# Side-chain changes in a minibinder against a Bacillus MerR family regulator

Target, a Bacillus MerR family transcriptional regulator (possibly a single domain): MPYTLKEVMEQCQMTEDAVRYYEKIGLLPTVKRKANGHRVFSEDDKKRLLFIRCLKKTGMSLEEMKPFLSLQEQTDRLDDYSARAAKKLPRRN

Starting binder, 63 residues: MTAKEKLADLIIEEMRAAFKEIIAGLKEAEKGASKASKKEIRRRISAFKDVISNLPEPVGPPN

Predicted complex (target, then binder):
Amino acid sequence: MPYTLKEVMEQCQMTEDAVRYYEKIGLLPTVKRKANGHRVFSEDDKKRLLFIRCLKKTGMSLEEMKPFLSLQEQTDRLDDYSARAAKKLPRRN
Amino acid sequence: MTAKEKLADLIIEEMRAAFKEIIAGLKEAEKGASKASKKEIRRRISAFKDVISNLPEPVGPPN
Repeated sequence: MPYTLKEVMEQCQMTEDAVRYYEKIGLLPTVKRKANGHRVFSEDDKKRLLFIRCLKKTGMSLEEMKPFLSLQEQTDRLDDYSARAAKKLPRRN
Repeated sequence: MTAKEKLADLIIEEMRAAFKEIIAGLKEAEKGASKASKKEIRRRISAFKDVISNLPEPVGPPN
């Protein structure tokens, strides 16, 4: 089911600026736009955002994350992992 | 075991190996680091180990 920007912000606990930045630097290459110009996020886009949250706790730069996000999108076996691991993250990270 | 399951096992093991390689590099960097840098490096190693521990196990046994 598709998500609005507000829904992914709430469900992934991210700011609008963070989500827009991830799209700008190529971490969310599949985000689409409606006819009204609003972003549409897929389940895969949400899973990528959750995985980004997991990887940030390691101190990995966003650029270093790109190959891991590419690998993640090639399998659904990491879907449950990203949701579980994101919920375990301390707020500091 | 399907081709999809074999690919997933390979992807996850590639991630695990890459994270372990990063940990090894951090352990080497720790040897020359200041006291403050060592503390941050150790924090990063612990975080990577936590990520590794949460990766799914392979569907098939490694043979």

The starting binder laid two helices across a hydrophobic patch (target F51, L55, M60, F68 and L71) bordered by charged residues (target K57, D76 and R77). All structures and effects described here were model predictions, untested by experiment. Each candidate was made from, and compared with, the best design so far, called the parent. Every change was in the binder.

1. R43E and V59L altered helix 2, where R43 hydrogen-bonded to the backbone of target K57 and V59 packed against target R77. Where these changes were made, predicted affinity slipped. L59 kept its contact, but E43 had no stable partner, probably because glutamate cannot donate the hydrogen bond that arginine did.

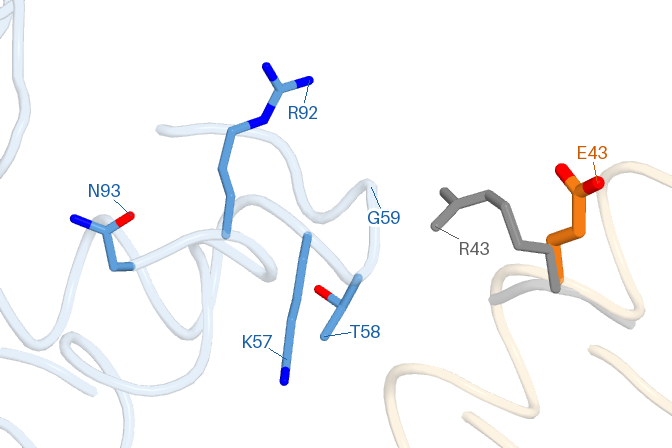
R43E near target K57, T58 and G59, with the old side chain gray, the new one orange and target residues blue. Throughout, dashed lines are the polar contacts of just the one model drawn; a bond that most other predictions lack is treated as absent in the text.

2. A8N (helix 1) and V59F replaced residues that both rested on target R77. The modelled hold on the target became tighter, and this candidate became the parent. N8 kept that contact and added hydrogen bonds to target T75 and D76, while F59 only grazed R77. The new amide was the likelier contributor, though it was not tested alone.

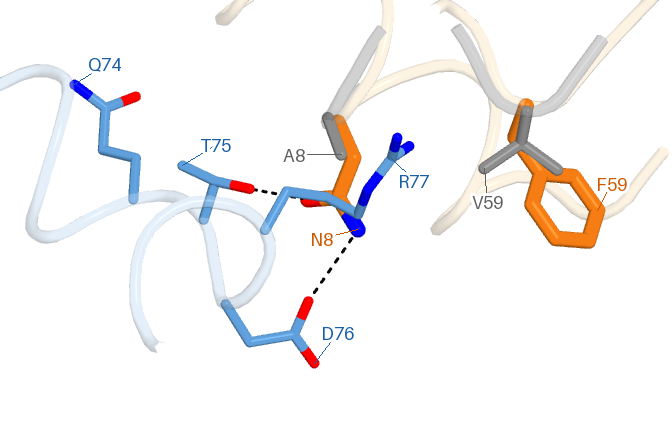
A8N and V59F near target T75, D76 and R77.

3. K4D (helix 1) and A47K (helix 2) replaced a lysine salt-bridged to target D76 and an alanine against target T58. With these introduced, predicted affinity fell sharply, and no reliable binding mode emerged. Either change could have brought like charges together: D4 with target D76, or K47 with target K57.

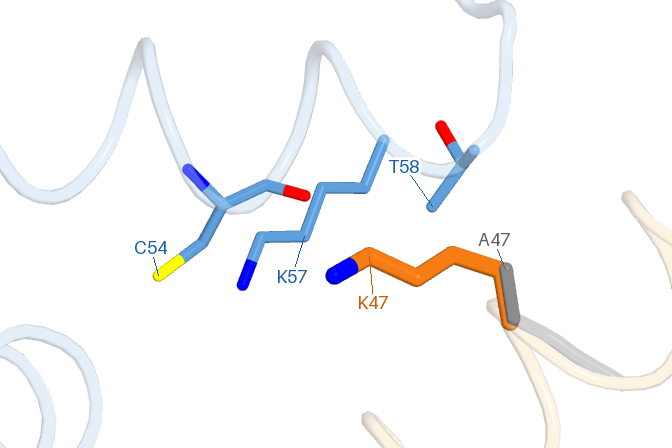
A47K overlaid on the parent's pose, near target C54, K57 and T58.

4. M15L (helix 1) was paired with R43A. M15 touched target F51, F68, L71 and L78, and R43 bonded to the target K57 backbone. Predicted affinity dropped steeply. L15 reached only target F68 and L71, and A43 made no lasting contact. Shorter, branched leucine apparently lacked methionine's reach, a loss probably compounded by the missing hydrogen bond.

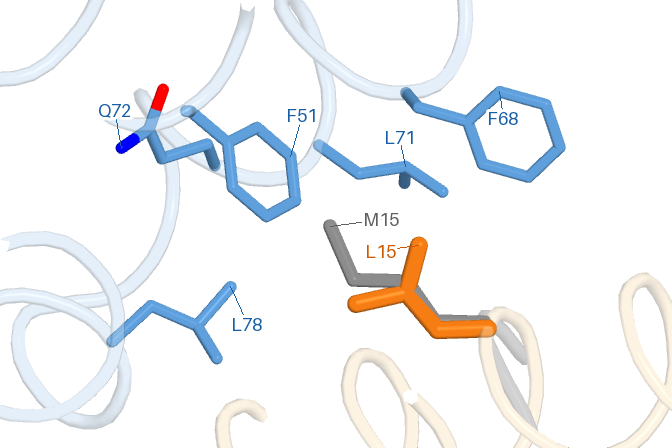
M15L among target F51, F68, L71, Q72 and L78.

5. D9E and F19L (helix 1) accompanied A47G. D9 formed a salt bridge with target R77, F19 lay against target L55 and F68, and A47 met target T58. The expected hold was much looser, and the binder could not be placed with confidence. Smaller side chains at 19 and 47 may have weakened packing, and glycine also tends to destabilize helices.

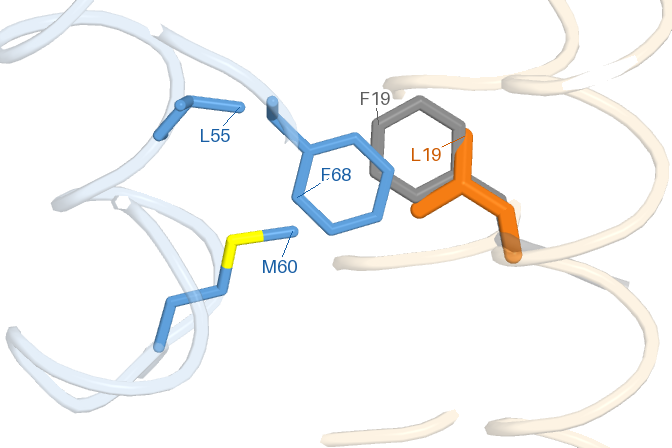
F19L near target L55, M60 and F68.

6. N8E and F59N replaced the asparagine hydrogen-bonded to target T75 and D76 and the phenylalanine grazing target R77. With these introduced, computed affinity fell. N59 remained marginal, E8 touched target T75 and R77 without hydrogen bonding, and binder K4 lost its salt bridge. A carboxylate beside target D76 was plausibly unfavorable.

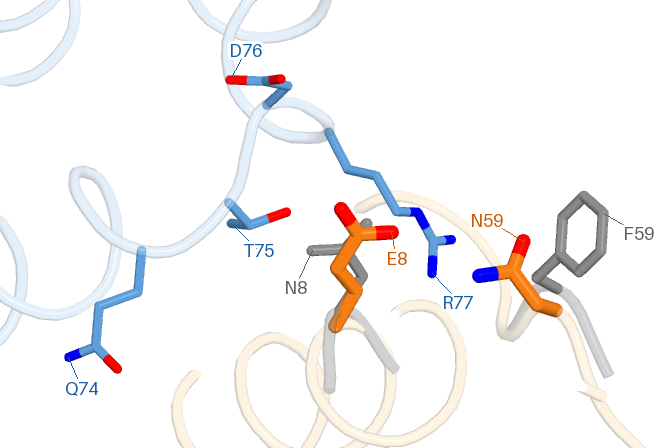
N8E and F59N near target T75, D76 and R77.

7. I12Q (helix 1) and P56E (helix 2) replaced residues that both packed against target R77 and L78. Where these changes were made, predicted affinity declined greatly, leaving no dependable model of the complex. Polar side chains probably made poor partners for the leucine and the arginine's aliphatic stem.

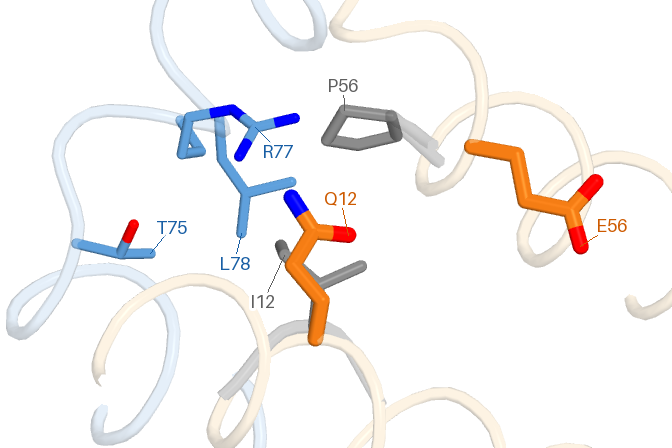
I12Q and P56E overlaid on the parent's pose, near target R77 and L78.

8. I22L (helix 1) came with F48P (helix 2). I22 contacted target F68, and F48 covered target T58 and M60. The modelled hold was far looser, and the binder's position became uncertain. Proline was the stronger suspect, since it removed an aromatic ring and can disrupt a helix.

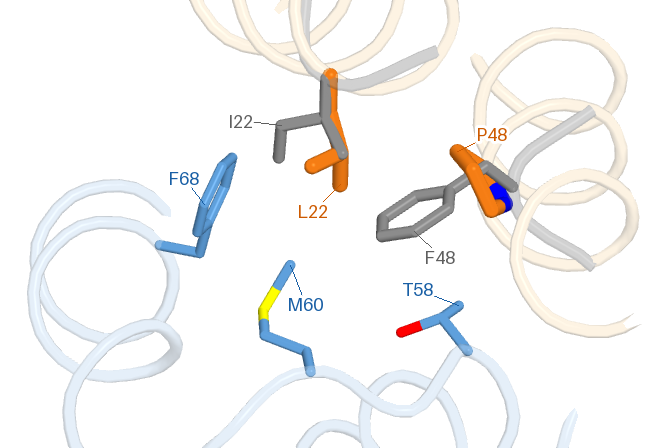
F48P and I22L overlaid on the parent's pose, near target T58, M60 and F68.

9. A3E (helix 1) was combined with P58F and F59V (helix 2). A3 had no stable target contact, while P58 and F59 only brushed target R77. With these introduced, predicted affinity rose, giving a new parent.

The binder shifted. F58 packed against target L50, F51 and C54, and its backbone hydrogen-bonded to target Q72. Binder V51 met target C54, binder L55 met target F51, and V59 rested on target T75, while E3 stayed unengaged. Binder K4 lost its salt bridge, and N8 left target R77 and traded its hydrogen bond to target T75 for packing. The added hydrophobic burial probably outweighed these losses, although no change was isolated.

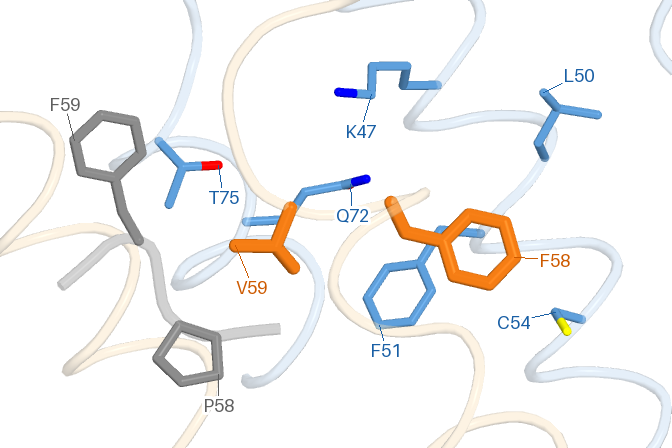
P58F and F59V near target L50, F51, C54, Q72 and T75, with the earlier binder overlaid on the new pose.

10. F48L accompanied the loop changes P61Y and P62N. F48 covered target T58 and M60, the P61 backbone bonded to target K47, and P62 touched target E43 and R77. Predicted affinity dropped sharply. L48 no longer reached target M60, and both new loop residues merely skimmed target K47. Reduced packing and a floppier tail could each have contributed.

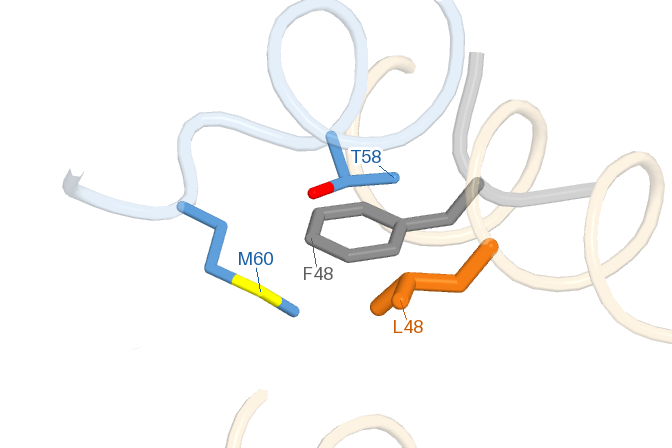
F48L near target T58 and M60.

11. F19L and F48Y replaced the rings lying against target L55 and F68 and against target T58 and M60, respectively. The expected hold was looser. Y48 kept both contacts, but the binder shifted, L19 lost target L55, and binder E14 left target L71. Leucine seemed too small for position 19, though a cost from the tyrosine hydroxyl remained possible.

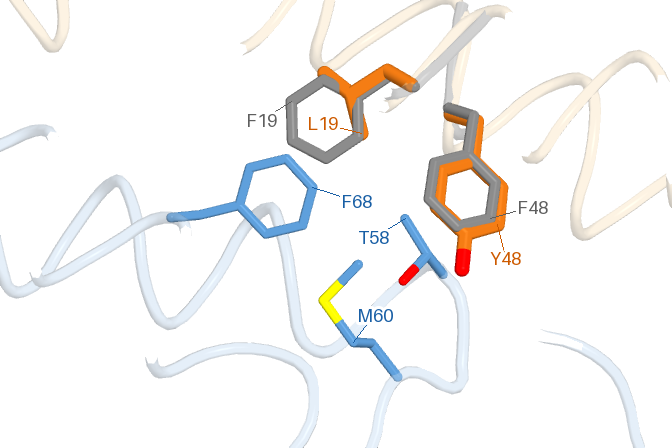
F19L and F48Y near target T58, M60 and F68, with the earlier binder overlaid on the new pose.

12. I11V and K20D altered helix 1, where I11 touched target L71, Q74 and T75 and K20 had no steady partner. With these introduced, computed affinity rose, and the candidate became the parent. V11 retained target L71 and T75 but not Q74, and D20 stayed off the interface. The contacts did not explain the gain.

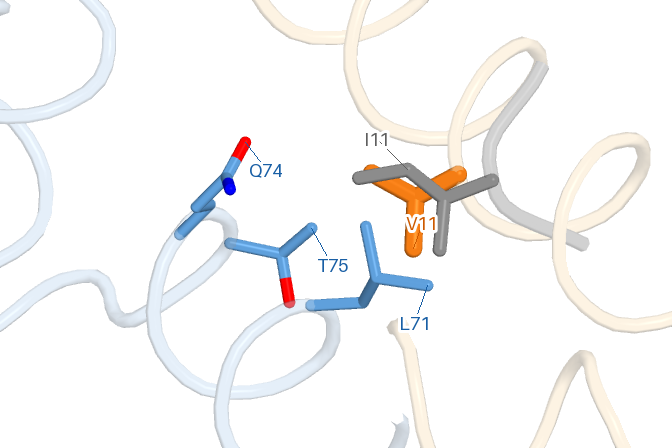
I11V near target L71, Q74 and T75.

13. E3I and F58D replaced an unengaged glutamate and the ring against target L50, F51 and C54. Where these changes were made, predicted affinity fell steeply, and no credible pose was found. Aspartate probably failed by putting a charge against that hydrophobic surface.

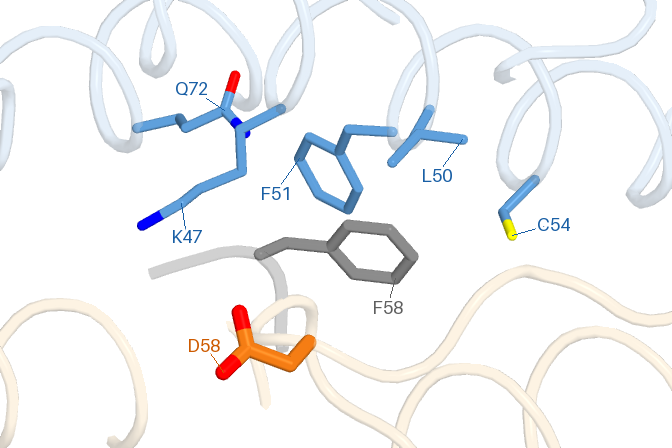
F58D overlaid on the parent's pose, near target L50, F51 and C54.

14. N8S and R44P (helix 2) replaced an asparagine resting on target T75 and an arginine hydrogen-bonded to the target T58 backbone. The modelled hold was much looser. The binder adopted a different pose, with P44 against target F68 and S8 lacking a stable contact. Proline likely both removed an anchor and distorted the helix.

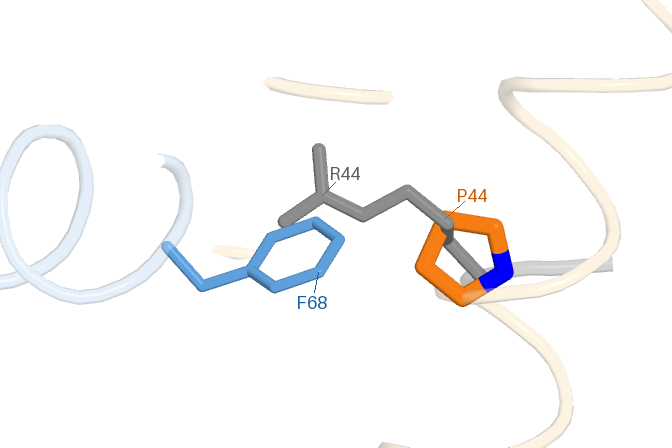
R44P near target F68, with the earlier binder overlaid on the new pose.

15. E3L, N8H and F58P were made together. E3 was unengaged, N8 touched target T75, and F58 lay against target L50, F51 and C54. With these introduced, predicted affinity fell greatly, and the pose was unresolved. Losing the ring was a plausible cause, but earlier parents had bound with P58 in the models, so the other changes may also have mattered.

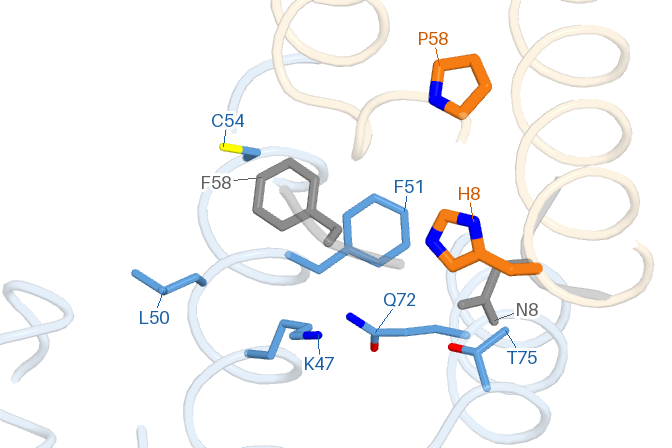
F58P and N8H overlaid on the parent's pose, near target L50, F51, C54 and T75.

16. A18M (helix 1) and E57D (helix 2) replaced an alanine against target F68 and a glutamate grazing target K47. Where these changes were made, predicted affinity was essentially preserved, and the parent was retained. M18 additionally reached target L71, binder I22 met target F68, and D57 stayed peripheral. Position 18 evidently had room, but the extra contacts brought no clear benefit.

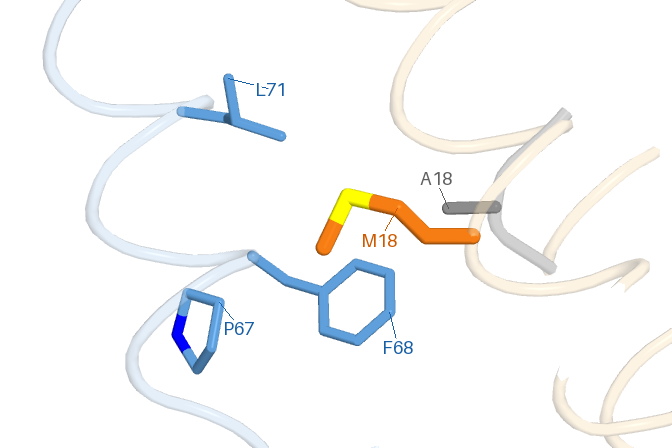
A18M near target P67, F68 and L71.

17. F48W and F58Y enlarged the rings against target T58 and M60 and against target L50, F51 and C54. The expected hold was far looser. Both kept their contacts, and W48 also reached target L55, but binder F19 lost that residue and binder R44 lost its hydrogen bond to target T58. Tryptophan may have crowded its neighbors, or the Y58 hydroxyl may have been costly to bury.

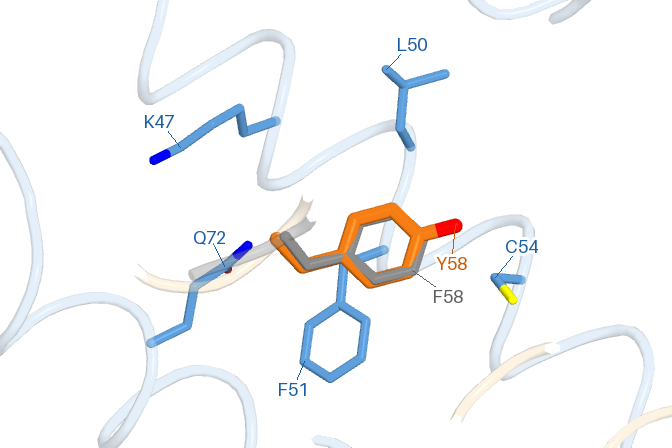
F58Y near target L50, F51, C54 and Q72.

Candidate 12 was the best overall, with a confidently modelled interface and much stronger predicted binding than the start. It carried A3E, A8N, I11V, K20D and P58F.

Final binder: MTEKEKLNDLVIEEMRAAFDEIIAGLKEAEKGASKASKKEIRRRISAFKDVISNLPEFVGPPN

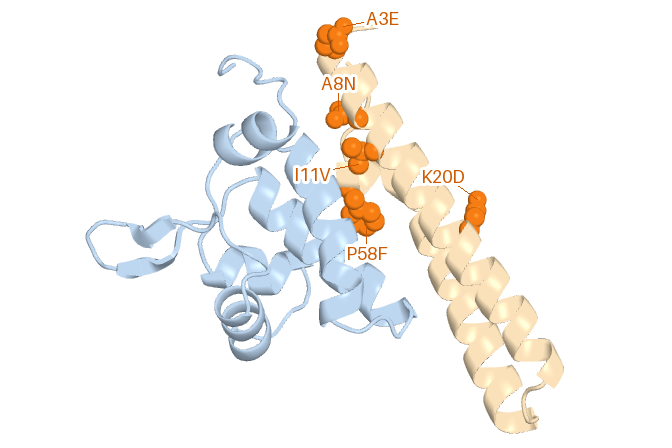
The final complex, with the target pale blue, the binder pale orange and side chains differing from the start as orange spheres.

Because changes always came in groups, preferences at single positions remained inferences. The predictions favored hydrophobic side chains of matched size: binder F58 against target L50, F51 and C54, M15 reaching target F51, F68 and L71, F19 spanning target L55 and F68, and F48 covering target T58 and M60. Binder V11, A47, V51, L55 and V59 supplied smaller nonpolar contacts. At the edges, the models favored hydrogen-bond donors, with binder R43 and R44 engaging the backbone of target K57 and T58 and binder K4 that of target T75 and D76, along with a neutral N8 beside target T75.

The predictions argued against proline at binder positions 44 and 48, acids at 4, 8, 43 and 58, polar replacements at 12 and 56, and leucine at 15 or 19. Every candidate that replaced F48 or F58 fared worse, even with another aromatic ring.